# Designing a nanobody against a PaaI family thioesterase

The target is a PaaI family thioesterase from Candidatus Thiosymbion oneisti.

Target sequence: MSGEHSALSPIARCLRPPPPDAGVVVGGIYRYGDGVRADFLAPHEYQGHPGIVHGGVSAMLLDEVMGYAVVANQATHAITQRLRITYISPVPTGENHYLQAQLESFEGDFGVVLGNIFNQEGELLVTATGLFRLENDIAANFALRDSQTGIQPTPESRD

Starting nanobody, numbered sequentially along the chain: QVQLVESGGSLVQPGGSLRLSCAASGRIIHIEYIGWFRQAPGKEREFVAAINWDDGSTNYADSAKGRFTLSRDNTKNTVYLQMNSLKPDDTAVYYCAAALDYDLDTGKLFYSYWGQGTQVTVSS

Predicted starting complex, target first:
Amino acid sequence: MSGEHSALSPIARCLRPPPPDAGVVVGGIYRYGDGVRADFLAPHEYQGHPGIVHGGVSAMLLDEVMGYAVVANQATHAITQRLRITYISPVPTGENHYLQAQLESFEGDFGVVLGNIFNQEGELLVTATGLFRLENDIAANFALRDSQTGIQPTPESRD
Amino acid sequence: QVQLVESGGSLVQPGGSLRLSCAASGRIIHIEYIGWFRQAPGKEREFVAAINWDDGSTNYADSAKGRFTLSRDNTKNTVYLQMNSLKPDDTAVYYCAAALDYDLDTGKLFYSYWGQGTQVTVSS
Repeated sequence: MSGEHSALSPIARCLRPPPPDAGVVVGGIYRYGDGVRADFLAPHEYQGHPGIVHGGVSAMLLDEVMGYAVVANQATHAITQRLRITYISPVPTGENHYLQAQLESFEGDFGVVLGNIFNQEGELLVTATGLFRLENDIAANFALRDSQTGIQPTPESRD
Repeated sequence: QVQLVESGGSLVQPGGSLRLSCAASGRIIHIEYIGWFRQAPGKEREFVAAINWDDGSTNYADSAKGRFTLSRDNTKNTVYLQMNSLKPDDTAVYYCAAALDYDLDTGKLFYSYWGQGTQVTVSS
């Protein structure tokens, strides 16, 4: 009862299908459980240290797929505000891996997302959290960011 | 994900003290803050105190300032809420919560994980 993977979500097909012979993300980004998933194989040209996917490539993949965890649950585009990545184990080039992302909470215009890279055995190699802002107006979002430069966390919700 | 377990709630007399514990497990590397909240019957949940997971800096609600002290044991992944000079108005279920991020516009923390709560009762 499998083999319908490519038919599971139009979002993965519409949003970023790579060419079959060129990309790092194979088969696009698609809905999976309550989140999204992308299967990928990174060719050796994406290595940082020999045989190991460059940490920046892993970061780009996480950022891309985690953003779709927000969009898949909302009808708009999302901009990464903060991405925090922990590299647990190397991601070998030339091997199949998968990335899963899930929206953990959503308040106001922000989504908090978890993203993980696993090998085929289900072992966690890289983990991340991200804060994504829903983009209803790009110019308005940039203006708000500029006016609030330097804001710090306020752990107390007084008022 | 992250799992939080509170303990230490009990019945105490007015003026007494209690120490609550919040033990964090799972993928705790993502925690920015641990917060304590409380909810009395028929009332909305309210903020008590929060501690930055990494640097230990703290912030307190006005009702807690001077009476409650929040600290972290770096070796046990556990946060403690020391409550002194307890009053009947402190009677509530106390919850710990973990925030992974915050609103960059306002600084408000986004609490993604919550414990099950521990009952504190202050009465004679």

Every structure and binding effect described here comes from a computational prediction, not a measurement.

1. The first design changes the binder at I28T and H30N in CDR1 and D101A in CDR3, and the modelled interaction gets stronger. Position 28 has no steady contact either way. N30 keeps the histidine's hydrogen bonds to target R84 and T127, with less packing. A101 gives up a salt bridge to target R82 but adds V112 to its contact with L131, a greasy patch that plausibly suits alanine better than a charge. Binder D54 also pairs with target R84. No single change can be credited, and all three enter the incumbent.

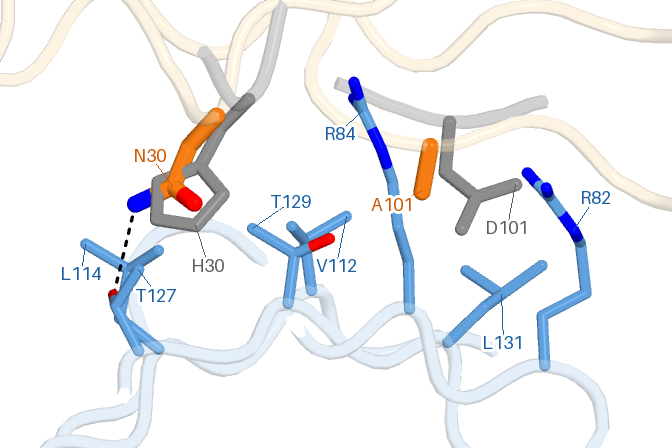
H30N and D101A near target R82, R84, V112, T127 and L131, with old side chains gray, new ones orange and target residues blue. Dashes in these pictures mark polar contacts in a single prediction; the text follows the consensus of the predictions, so the two can differ.

2. With D103N and D105E in CDR3, the modelled interaction stays about the same. N103 gains a hydrogen bond to target Q81, while position 105 goes from brushing target I151 to brushing Q81. An exposed hydrogen bond may be worth little when water can supply the same thing. The incumbent stays.

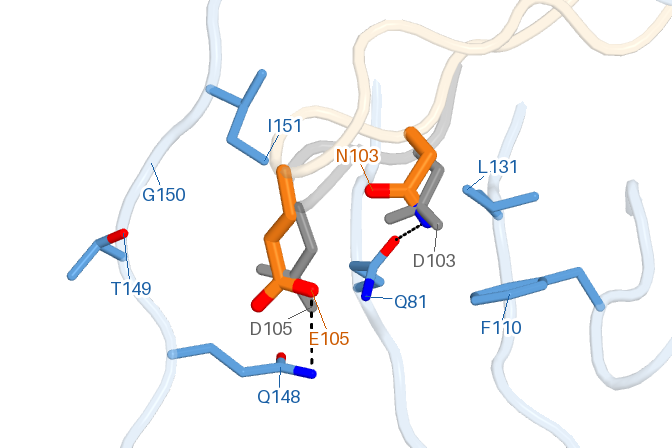
D103N and D105E near target Q81, F110, L131 and I151.

3. A101F, D105Y and Y113L, all in CDR3, weaken the modelled interaction. F101 reaches beyond target V112 and L131 to R82, T129 and G130, but the pose shifts, suggesting the ring needs more room than the site offers. L113 cannot make the tyrosine's hydrogen bond to target E104, and Y105 only grazes target R82. None is kept.

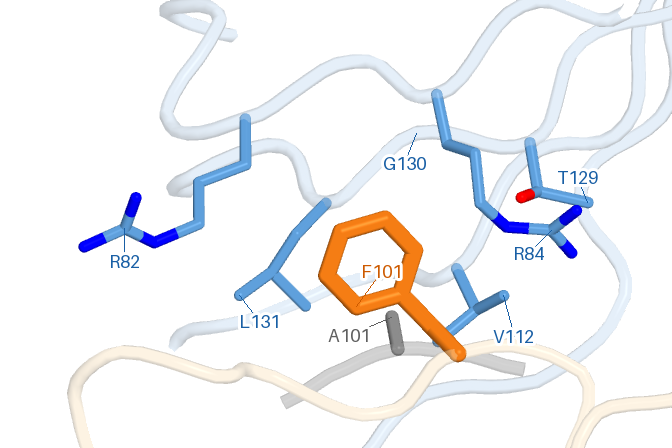
A101F among target R82, V112, T129, G130 and L131.

4. Next come I29F in CDR1, D54K in CDR2 and Y113T in CDR3. The modelled interaction gets much weaker. K54 replaces a salt bridge to target R84 with two positive charges close together, and T113 loses hold of target E104. F29 leaves target T86 for I88 and T127, adding a backbone hydrogen bond to R84. Repulsion and the lost tyrosine are both plausible causes, and the incumbent stands.

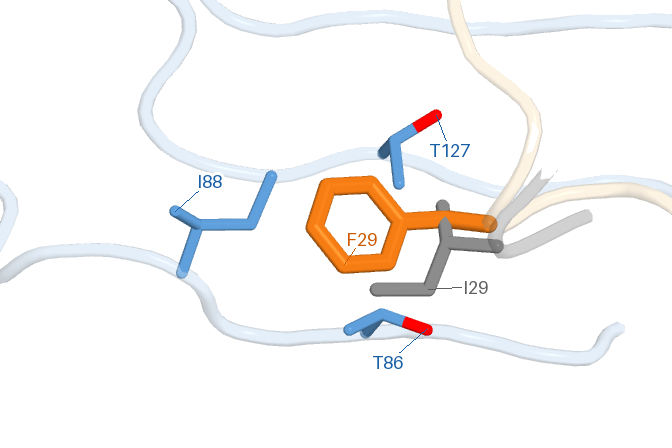
I29F beside target T86, I88 and T127.

5. On its own, Y102V in CDR3 strengthens the modelled interaction. The tyrosine lay against target R82 and P153, whereas valine only skims R82 and L131. Binder L104 now packs on target R82, though binder L100 loses target V112. The contacts do not clearly explain the gain, but a smaller residue may let the loop settle. V102 joins the incumbent.

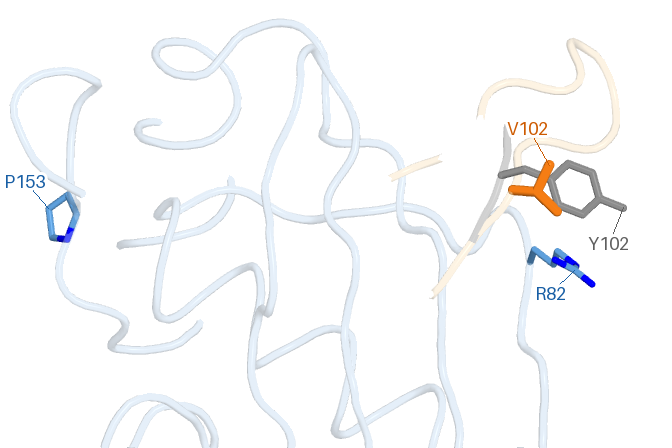
Y102V with target R82 and P153.

6. D54L in CDR2 leaves the modelled interaction essentially unchanged. The salt bridge to target R84 disappears and leucine finds no steady partner, so that bridge seems to contribute little. The incumbent keeps D54.

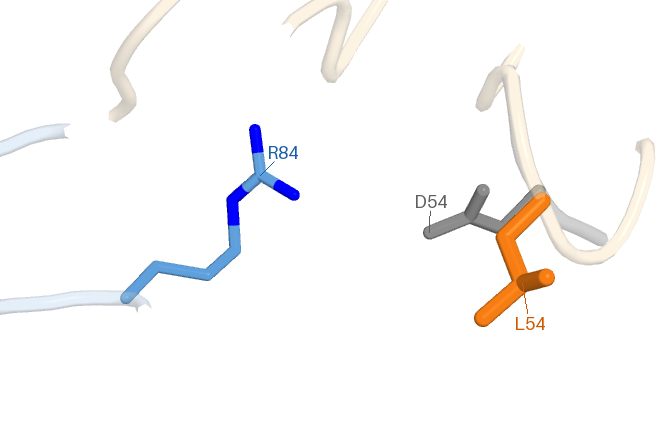
D54L opposite target R84.

7. Combining V102M, D103F and F110L in CDR3 makes the modelled interaction far weaker. Binder F110 rested on target E107, F110, V112 and L131. Of these, leucine keeps only V112, turning toward S105 and F106 as the pose shifts. F103 takes up target F110 and L131, and M102 makes a backbone hydrogen bond to target R82. These additions may fail to replace the original ring, and all three changes are dropped.

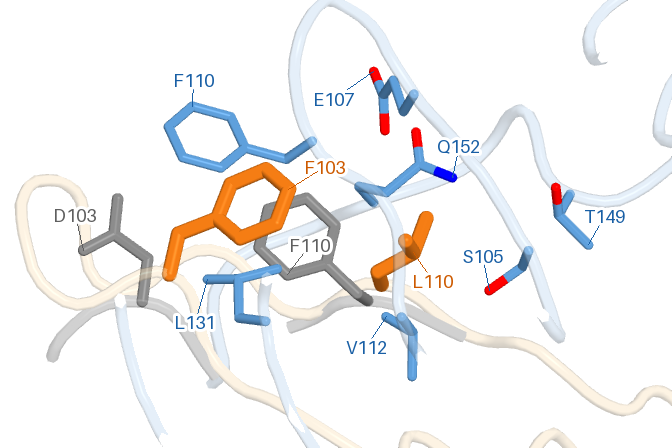
F110L and D103F near target S105, E107, F110, V112 and L131, with the old binder laid onto the new pose.

8. This design carries I29F in CDR1 with A101M and L104Y in CDR3, and its modelled interaction is weaker. F29 packs on target T86 and I88, while Y104 stays on target R82. M101 spreads onto target R82, T129 and G130, as phenylalanine did. Again the pose shifts, and binder L100 loses a backbone hydrogen bond to target T129. Crowding at 101 would fit both designs, though neither isolates it. The incumbent holds.

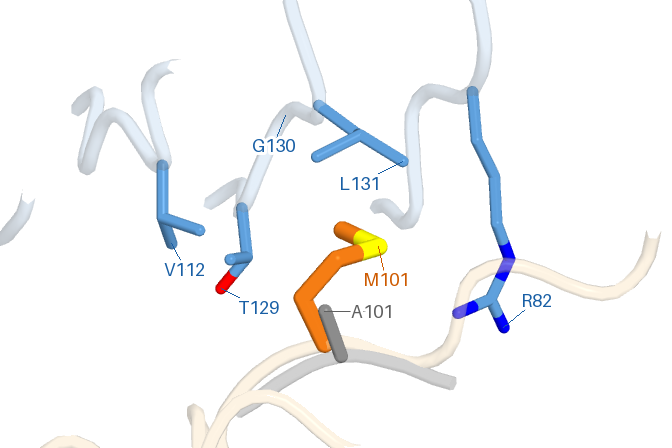
A101M among target R82, V112, T129, G130 and L131, with the old binder laid onto the new pose.

9. T28I, N30H and V102Y restore three starting residues, and the modelled interaction weakens. I28 still has no steady partner, H30 keeps the hydrogen bond to target T127, and Y102 returns to target R82 and P153. Binder L100 loses its backbone bond to target T129. The result agrees with design 5's preference for valine, so it says little about the CDR1 pair. The reversions are discarded.

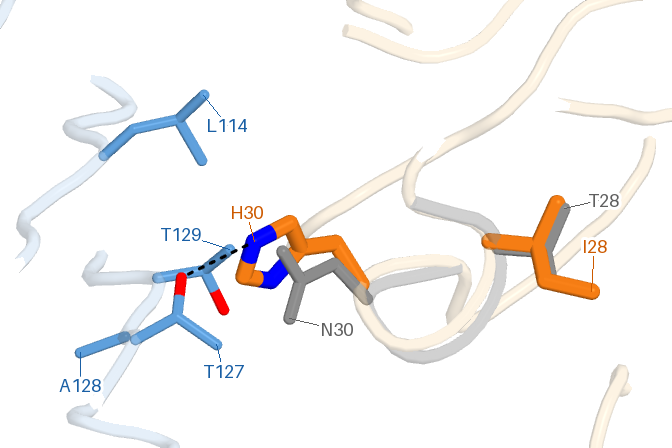
N30H and T28I near target L114, T127, A128 and T129, with the old binder laid onto the new pose.

10. With R27S in CDR1 and L109I in CDR3, the modelled interaction gets stronger. Serine gives up the arginine's packing on target L124, and position 109 has no steady contact before or after. Elsewhere, binder L100 regains target V112 and binder Y113 packs against target E104. Any benefit looks indirect, perhaps through how the loops sit. Both changes pass into the incumbent.

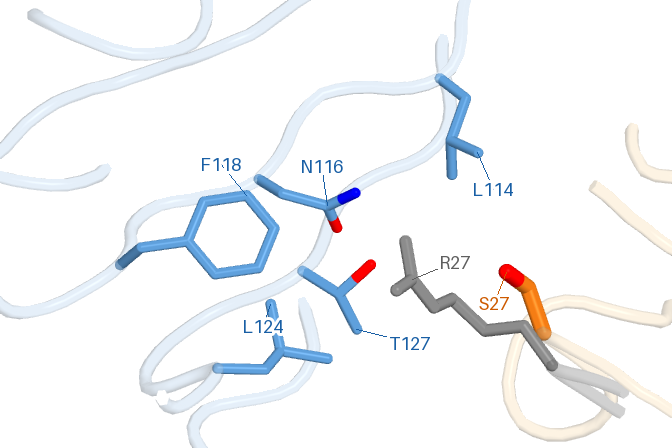
R27S near target L114, N116, F118, L124 and T127.

11. N30S in CDR1 and D103T in CDR3 leave the modelled interaction much weaker. N30 packed on target L114 and T129 and hydrogen-bonded to T127, but serine makes only a backbone hydrogen bond to R84. T103 gains packing on target F110 and L131. Serine may be too short to reach where both asparagine and histidine could. Neither change is kept.

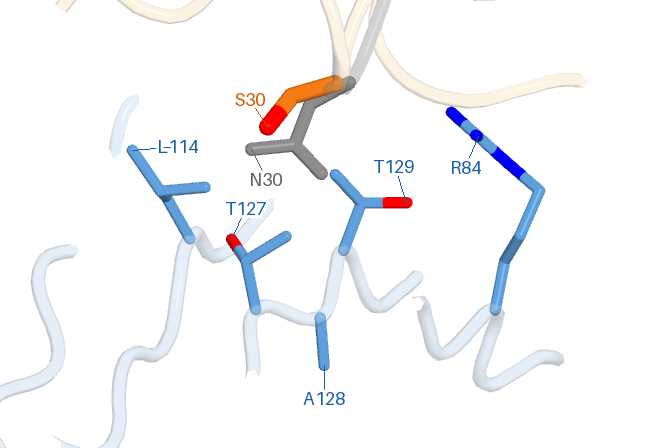
N30S near target R84, L114, T127 and T129.

12. Under L104V, F110M and S112N in CDR3, the modelled interaction weakens sharply. V104 retains target R82 and adds Q81, and N112 preserves the hydrogen bond to target S105. M110 keeps target E107, V112 and L131 but loses the target's F110. The pose shifts, and binder A101 comes off target L131. Losing the contact between the two phenylalanines is a plausible cause, and the incumbent remains.

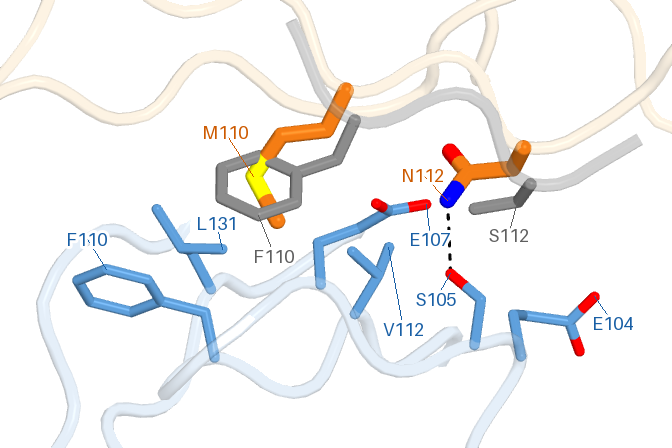
F110M and S112N near target S105, E107, F110, V112 and L131.

13. The single change F110P in CDR3 makes the modelled interaction far weaker. No reliable pose emerges, so there are no new contacts to read. Proline removes the ring that covered target E107, F110, V112 and L131 and also constrains the backbone, and either could matter. The binder keeps its phenylalanine.

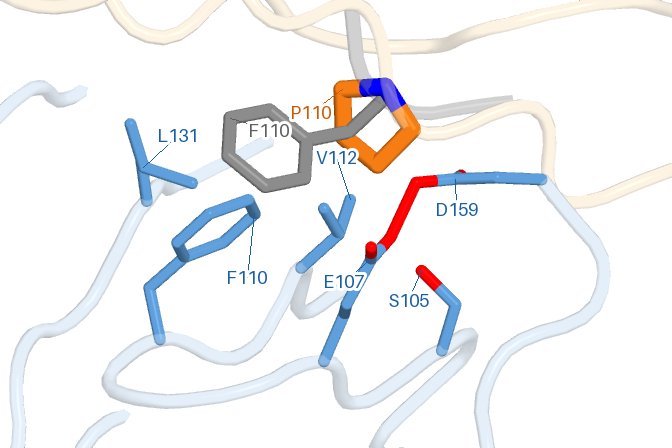
F110P with target E107, F110, V112 and L131.

14. Pairing I29Q in CDR1 with K108F in CDR3 gives a much weaker modelled interaction. I29 packed on target T86 and I88, and K108 formed a salt bridge with target E107. One change makes a greasy contact polar and the other removes a complementary charge, but the placement is too uncertain to say which matters. Both are set aside.

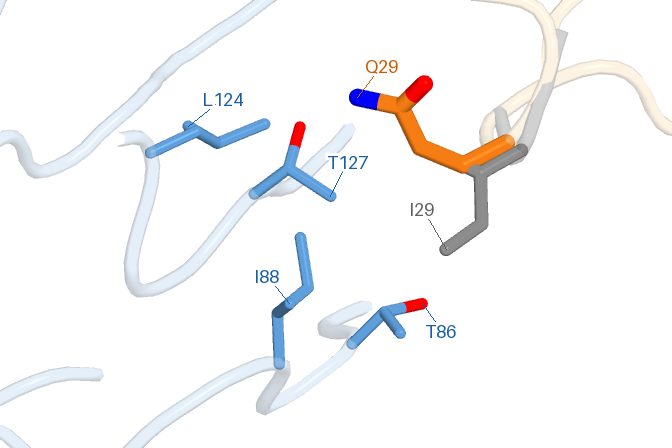
I29Q near target T86 and I88, with the variant laid onto the earlier design's pose.

15. L100H alone, in CDR3, greatly weakens the modelled interaction. Histidine keeps the packing and backbone hydrogen bond at target T129, and trades V112 for packing and a hydrogen bond at E104. The new bond apparently cannot pay for putting a polar ring where leucine met a hydrophobic surface. L100 stays.

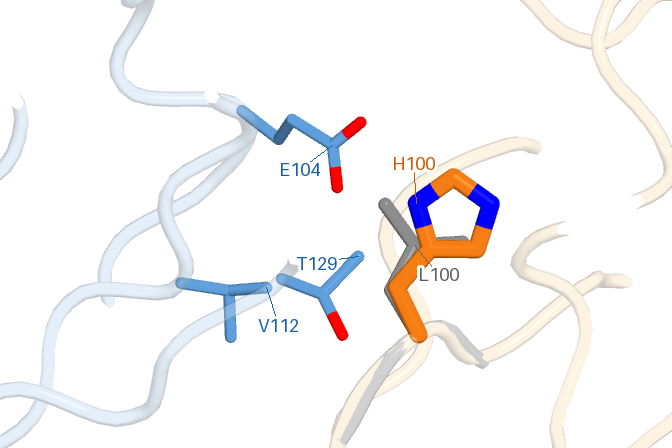
L100H among target E104, V112 and T129.

16. With D54Y in CDR2 plus L104W and Y113H in CDR3, the modelled interaction gets far weaker. Y54 loses the salt bridge to target R84, although design 6 tolerated that. W104 still packs on target R82, and H113 keeps both contacts with target E104. Binder L100 loses target V112, and binder S112 its hydrogen bond to target S105. Added bulk may disturb CDR3, but the contacts single out no cause. The incumbent is unchanged.

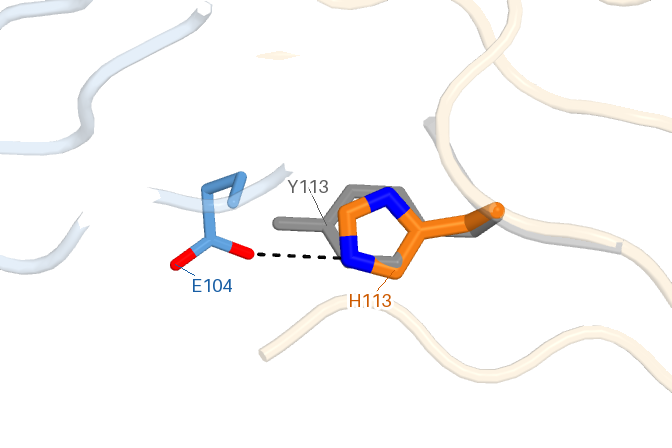
Y113H beside target E104, with the old binder laid onto the new pose.

The best overall is design 10, carrying R27S, I28T, H30N, D101A, Y102V and L109I. Its modelled interaction is much stronger than the starting nanobody's, and its interface is predicted with confidence.

Final sequence: QVQLVESGGSLVQPGGSLRLSCAASGSTINIEYIGWFRQAPGKEREFVAAINWDDGSTNYADSAKGRFTLSRDNTKNTVYLQMNSLKPDDTAVYYCAAALAVDLDTGKIFYSYWGQGTQVTVSS

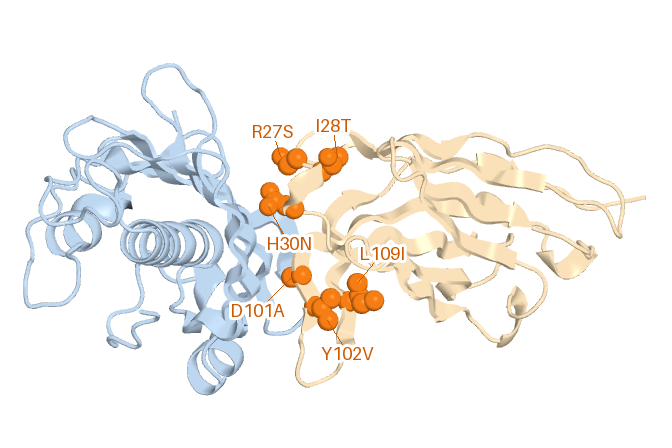
The final complex, with the target pale blue, the binder pale orange and side chains that differ from the start as orange spheres.

For this target, the predictions favor hydrophobic CDR3 residues of the right size on the strands around target V112, T129 and L131. Single changes support leucine at binder position 100, valine over tyrosine at 102, and phenylalanine over proline at 110, where the ring covers target F110. Combined changes suggest, less firmly, that 101 should stay small and 110 aromatic.

Around that core, the favored design puts I29 on target T86 and I88, and uses N30 to hydrogen-bond to target T127. Binder L104 packs on target R82, and binder S112 and Y113 bond to target S105 and E104. Binder E32 and K108 pair with target R82 and E107, while binder D54's bridge to target R84 appears optional.

The predictions argue against histidine at binder position 100 and proline at 110. More tentatively, they discourage bulk at 101 and 104, serine at 30, and a positive charge facing target R84. Extra contacts are no guarantee of stronger predicted binding, especially when they come with a shifted pose.